Interviewer: The target is archaeal large ribosomal subunit protein eL30: MVKTRSRKKGKRGGPEKSTLSTIPREIRRAVDTGKVVFGSRQGIDFAEKEGKAKLLVVSSNCPKDLKETVENNCKKSQTAFFEFTGTSVELGSLCGKPFLVAVLSVLDEGNSDILKVIGKK

The starting minibinder is: DIEDRIARAFIRYMRERHGTDDPETIRRYMLRYIYDNGDGFNEDDRRLYARVIRRVVRLLRRRR

Folding the sequences together gives this model.
Amino acid sequence: MVKTRSRKKGKRGGPEKSTLSTIPREIRRAVDTGKVVFGSRQGIDFAEKEGKAKLLVVSSNCPKDLKETVENNCKKSQTAFFEFTGTSVELGSLCGKPFLVAVLSVLDEGNSDILKVIGKK
Amino acid sequence: DIEDRIARAFIRYMRERHGTDDPETIRRYMLRYIYDNGDGFNEDDRRLYARVIRRVVRLLRRRR
């Protein structure tokens, strides 16, 4: 026991906001316990229609035109919009799916707090 | 290495969800997925997915 293991505290950022790490967890929980639809066509449609989806999520590397269309539709329909920091591969993996996910639509958040953590200011 | 990881995850998914490890059945499933969703992927991701399809078929046939 000659050496200390103080590096388990890691980067020393005591006040770092772990809320950024909670968004991926709440996305997965919405997939597992709520109602989530995968697909860019369906996402554009849900984003366009007021009251259909509660949240649209896009991957960081989906085409810019698609990202802008979904975001603009969400603004018009007053639907929440979030750009996931990872790629379509990573978003698919986060959701527990083997396929790539560029766009997903949360119709029901289930037991997740995703709408709360996204909307938090 | 990323292709192999995704391909193996797909094989497990098809076994668990659909009860199949038939290469042609899995290939058709994967092609239908990209038909329905491919507009949402950039060119690099579409190419990656195509490579994953070939890896899935190769893995299933090699193990036979």

Designer: Every structure and binding effect here is a model's prediction, plausible but unmeasured.

Interviewer: Round one makes substitutions I2E and F41W. In the binder, I2 grazes target V89, and loop residue F41 lies against target S88, L100, V101 and A102. What happens?

Designer: The pair outperforms the start in silico and becomes the baseline. E2 still grazes V89. W41 packs only on L100 but hydrogen-bonds to its backbone, which phenylalanine's ring cannot do. Binder D45 also gains a bond to S88, so added polar contacts may help.

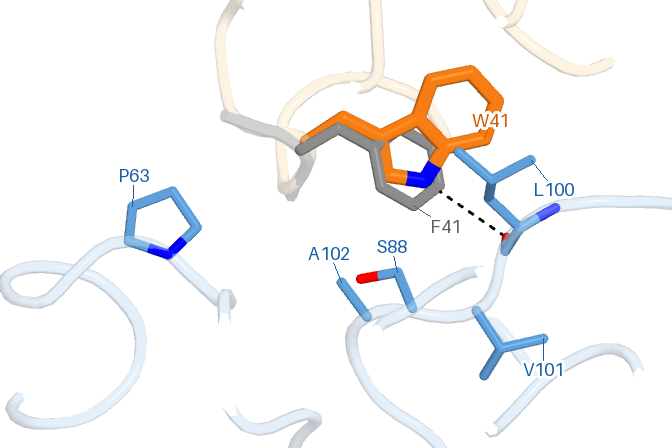
F41W near target S88, L100, V101 and A102, with old side chains gray, new ones orange and target residues blue. Dashes in these pictures mark polar contacts in a single prediction; the text counts only contacts that most of the models share.

Interviewer: Next, F10P and L48M. F10, in the first helix, rests on target P98 and F99; L48, in the third, skims target V89 and L100.

Designer: Binding is far less likely, by the model, which cannot place the variant confidently. Proline removes an aromatic contact and may disrupt the helix.

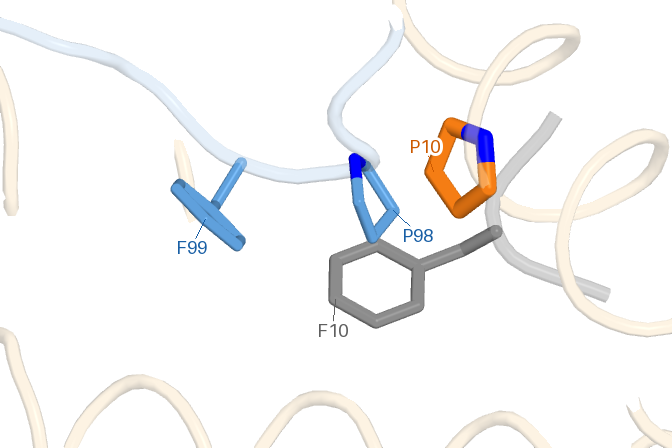
F10P beside target P98 and F99.

Interviewer: What about E2T with L48V? Both old residues lightly touch target V89, and L48 also reaches L100.

Designer: They underperform badly in silico. T2 still brushes V89, while V48 has no consistent contact. Both are beta-branched, which helices tolerate poorly, so the cost may be structural.

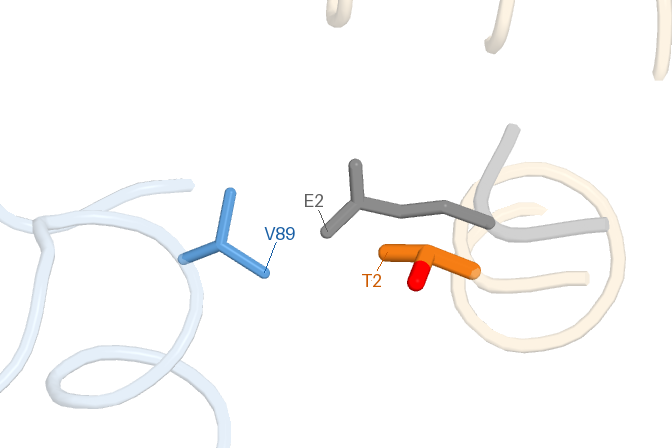
E2T beside target V89.

Interviewer: And E2S with I6T, where E2 skims target V89 and its helix neighbor I6 packs against it?

Designer: The model finds binding much less likely. S2 loses contact and T6 only grazes target P98, although binder Y49 gains L100. Small polar side chains probably leave hydrophobic V89 uncovered.

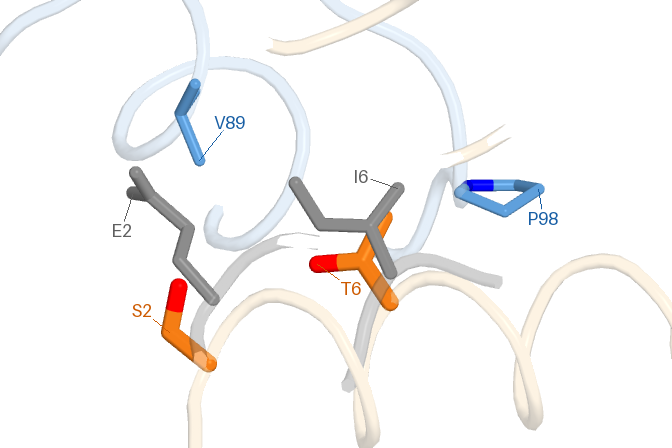
I6T and E2S near target V89 and P98.

Interviewer: Round five tries E2L and L48N, at those same light contacts with target V89 and L100.

Designer: This falls far below the baseline in silico, with no reliable placement. Polar asparagine may upset packing around position 48, though E2L could contribute.

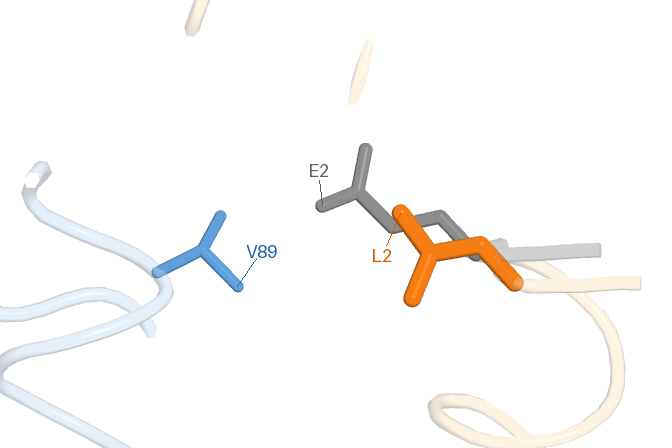
E2L near target V89, overlaid on the earlier design's pose.

Interviewer: Then D39S and D45E. Loop residue D39 forms a salt bridge with target R41. D45, in the third helix, hydrogen-bonds to target N61 and S88 and contacts L100.

Designer: Binding becomes far less likely, by the model, and the pose is uncertain. Serine cannot make the salt bridge, and glutamate may be too long for aspartate's hydrogen bonds.

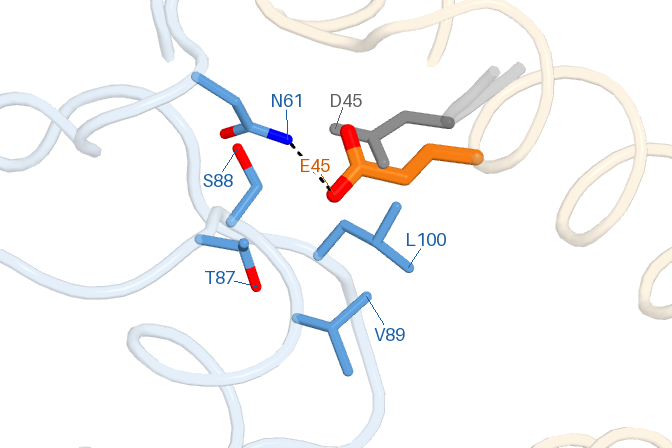
D45E among target N61, S88 and L100.

Interviewer: How do Y29W and N37H fare in the second helix? Y29 has no lasting contact, and N37 brushes target F38, G39, S40 and Q42.

Designer: They strongly outperform in silico, and both are kept. W29 reaches target F99, H37 hydrogen-bonds to Q42 and the F38 backbone, and binder D36 adds a backbone bond to Q42. Broader aromatic packing and new polar anchors may both contribute.

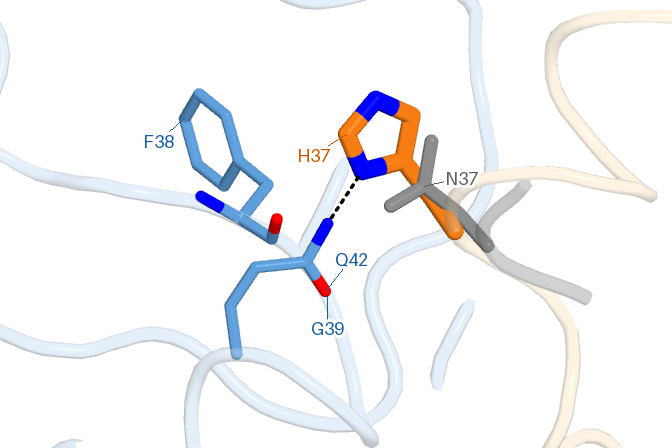
N37H beside target F38, G39 and Q42.

Interviewer: Round eight makes H37N and W41F. H37 holds those bonds to target F38 and Q42, and W41 sits on target L100.

Designer: That underperforms in silico. F41 recovers its wider packing, but N37 merely skims G39 and S40. Binder I6 leaves V89, and the D36 bond to Q42 and D45 bond to S88 disappear. The extra packing apparently cannot offset these losses.

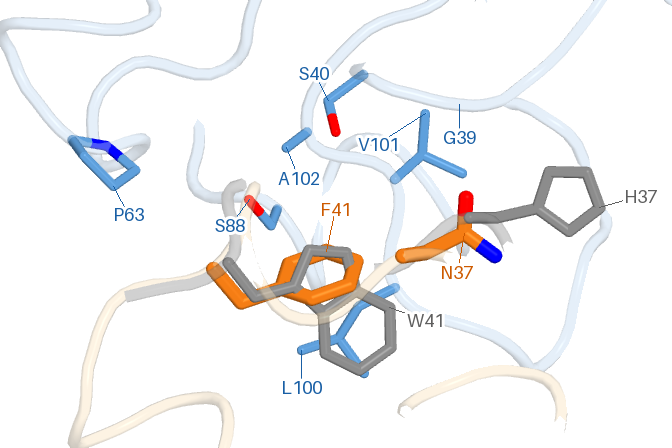
W41F and H37N near target G39, S40, S88 and L100.

Interviewer: Now I6L and E16R, in the first helix. I6 packs against target V89, while E16 has no regular contact.

Designer: The variant is more likely to bind, by the model, and becomes the baseline. L6 keeps V89, and R16 makes no consistent contact. Binder H37 gains packing on G39 and a backbone bond with S40. Leucine may suit the helix better, but the contacts give no clear cause.

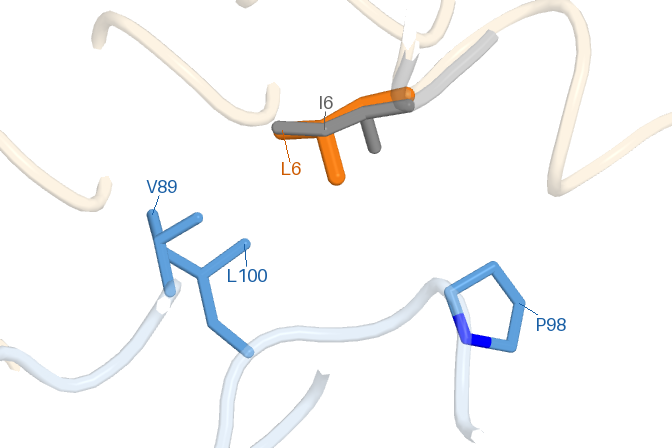
I6L near target V89, P98 and L100.

Interviewer: What of L6Y and D39Y? L6 covers target V89; D39 pairs with target R41 and bonds through its backbone to S40.

Designer: In silico, they underperform heavily. Y6 shifts to P98, F99 and L100, making backbone hydrogen bonds there. Y39 packs on S40, R41 and I44 without the salt bridge. Binder E2 loses V89, W29 loses F99 and Y33 loses its L100 bond, suggesting that the rings displace useful contacts.

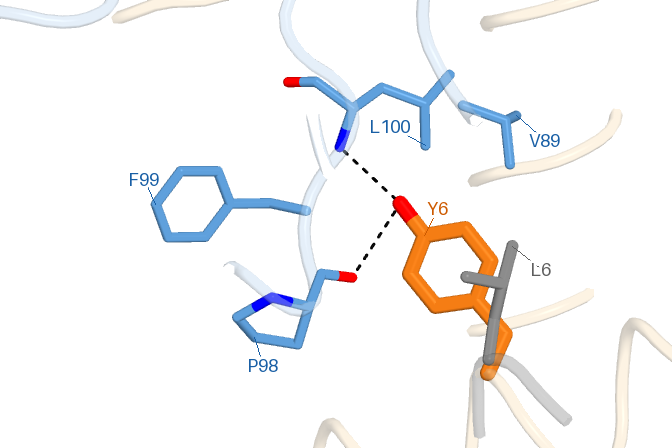
L6Y near target V89, P98, F99 and L100.

Interviewer: Next come F10V and D36L. F10 spans target P98 and F99, and D36's backbone bonds to target Q42.

Designer: The model makes binding much less likely. V10 reaches only P98, and L36 just brushes Q42. Binder H37 gains packing on F38 but loses its S40 and Q42 bonds. Both the aromatic patch and the polar network seem to suffer.

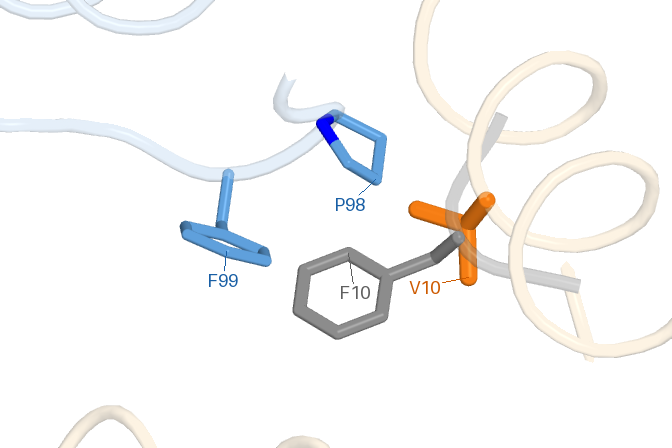
F10V beside target P98 and F99.

Interviewer: Round twelve brings Y13W and N42S. Y13, in the first helix, lies on target P98 and F99. Loop residue N42 bonds to target N61's backbone and packs on P63.

Designer: This outperforms in silico and is carried forward. W13 keeps both partners, while S42 only grazes N61 and P63. The larger ring may cover its patch better, though neither substitution is isolated.

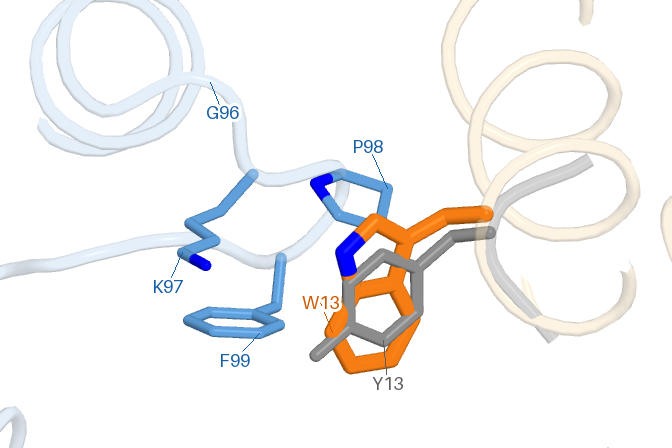
Y13W near target P98 and F99.

Interviewer: And G40Y with S42M in that loop? G40 skims target P63 and L66, and S42 skims target N61 and P63.

Designer: They fall well short of the baseline in silico. Y40 packs on target S40, R41, I44 and L66, and M42 on P63, but binder D39 loses its backbone bond. The loop may need glycine's flexibility.

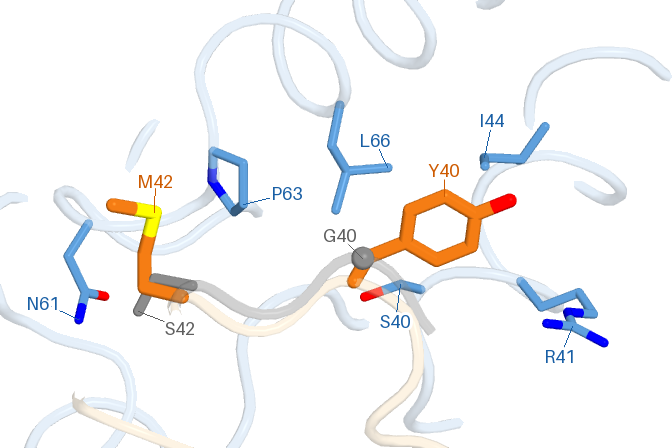
G40Y and S42M near target S40, R41, I44, P63 and L66.

Interviewer: What about G40F with L48A? G40 lightly touches target P63 and L66, and L48 target V89.

Designer: Binding is far less likely, by the model. F40 meets target S40, R41 and L66, while A48 loses contact. Binder D36 loses its Q42 bond, and H37 its hold on F38 and G39. Again, a ring at 40 may distort the loop's surroundings.

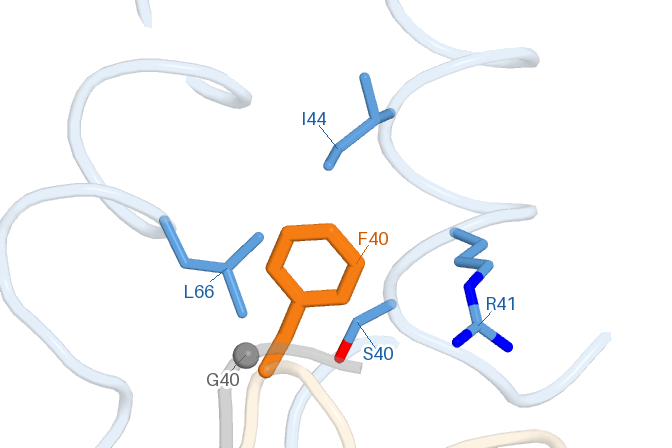
G40F near target S40, R41 and L66.

Interviewer: Then R5Y and Y33V. R5, in the first helix, brushes target V89 and S93. Y33, in the second, packs on target F99 and bonds to L100's backbone.

Designer: The pair underperforms sharply in silico. Y5 bonds to S93, and V33 keeps F99 but has no hydroxyl for L100. Despite new contacts from binder H37, G40 and W41, binder F10, W13 and W29 all leave F99. Y33 may organize that aromatic cluster.

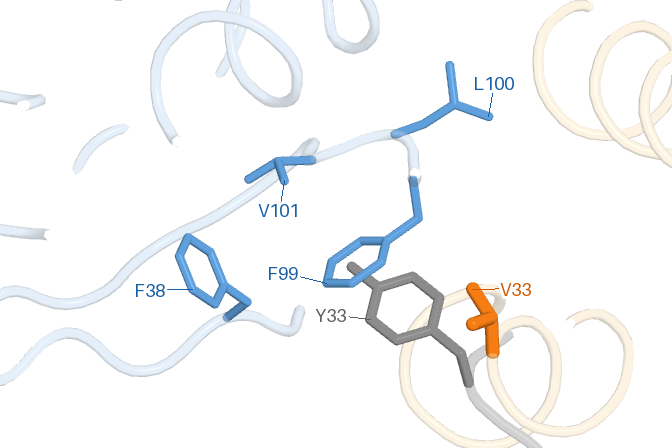
Y33V near target F99 and L100.

Interviewer: How about L6M and S42L? L6 rests on target V89, and S42 grazes target N61 and P63.

Designer: By the model, binding is much less likely. M6 moves to L100 and L42 packs on P63, while binder E2 loses V89 and H37 its S40 bond. Uncovering V89 is again a plausible cost.

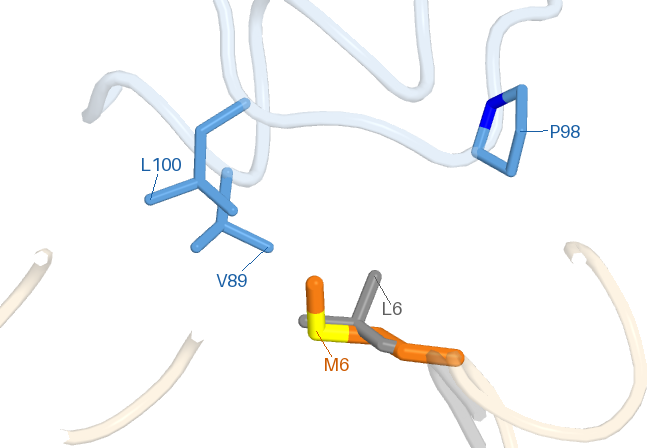
L6M near target V89, P98 and L100.

Interviewer: Round seventeen pairs H37N with D44R. H37 engages target F38, G39, S40 and Q42; D44, in the third helix, has no steady partner.

Designer: It underperforms by a wide margin in silico. N37 only brushes those residues, R44 finds no partner, and binder D36 and D39 lose their backbone bonds. As in round eight, asparagine seems unable to sustain this network.

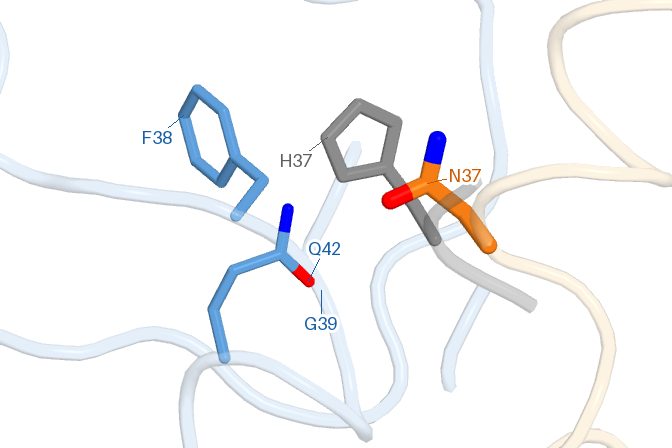
H37N beside target F38, G39 and Q42.

Interviewer: Which design comes out best overall?

Designer: Round twelve's, carrying I2E, L6I's reverse I6L, Y13W, E16R, Y29W, N37H, F41W and N42S. It far outperforms the start in silico, with a confidently predicted interface: DEEDRLARAFIRWMRRRHGTDDPETIRRWMLRYIYDHGDGWSEDDRRLYARVIRRVVRLLRRRR

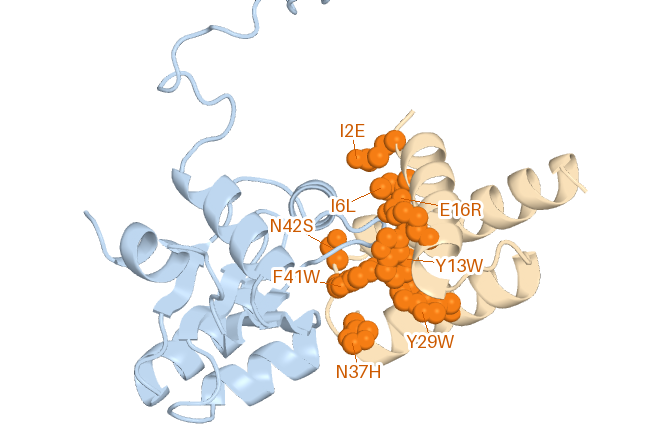
The final complex, with the target pale blue, the binder pale orange and side chains differing from the start as orange spheres.

Interviewer: What does this target want from a binder?

Designer: The predictions favor aromatic rings around target P98 and F99, supplied by binder F10, W13, W29 and Y33, whose hydroxyl can also bond to the L100 backbone. They favor binder L6 beside E2 on target V89, and W41 on target L100. The polar anchors are binder H37 along target F38 to Q42, supported by D36's backbone, D39 against target R41, and D45 between target N61 and S88.

Since substitutions come in pairs, individual preferences remain inferences. The predictions discourage shrinking the aromatic residues, putting proline in the first helix, adding bulk at binder positions 40 and 42, and replacing H37 or L48. New contacts seem a poor trade when they displace the aromatic cluster or the hydrogen bonds.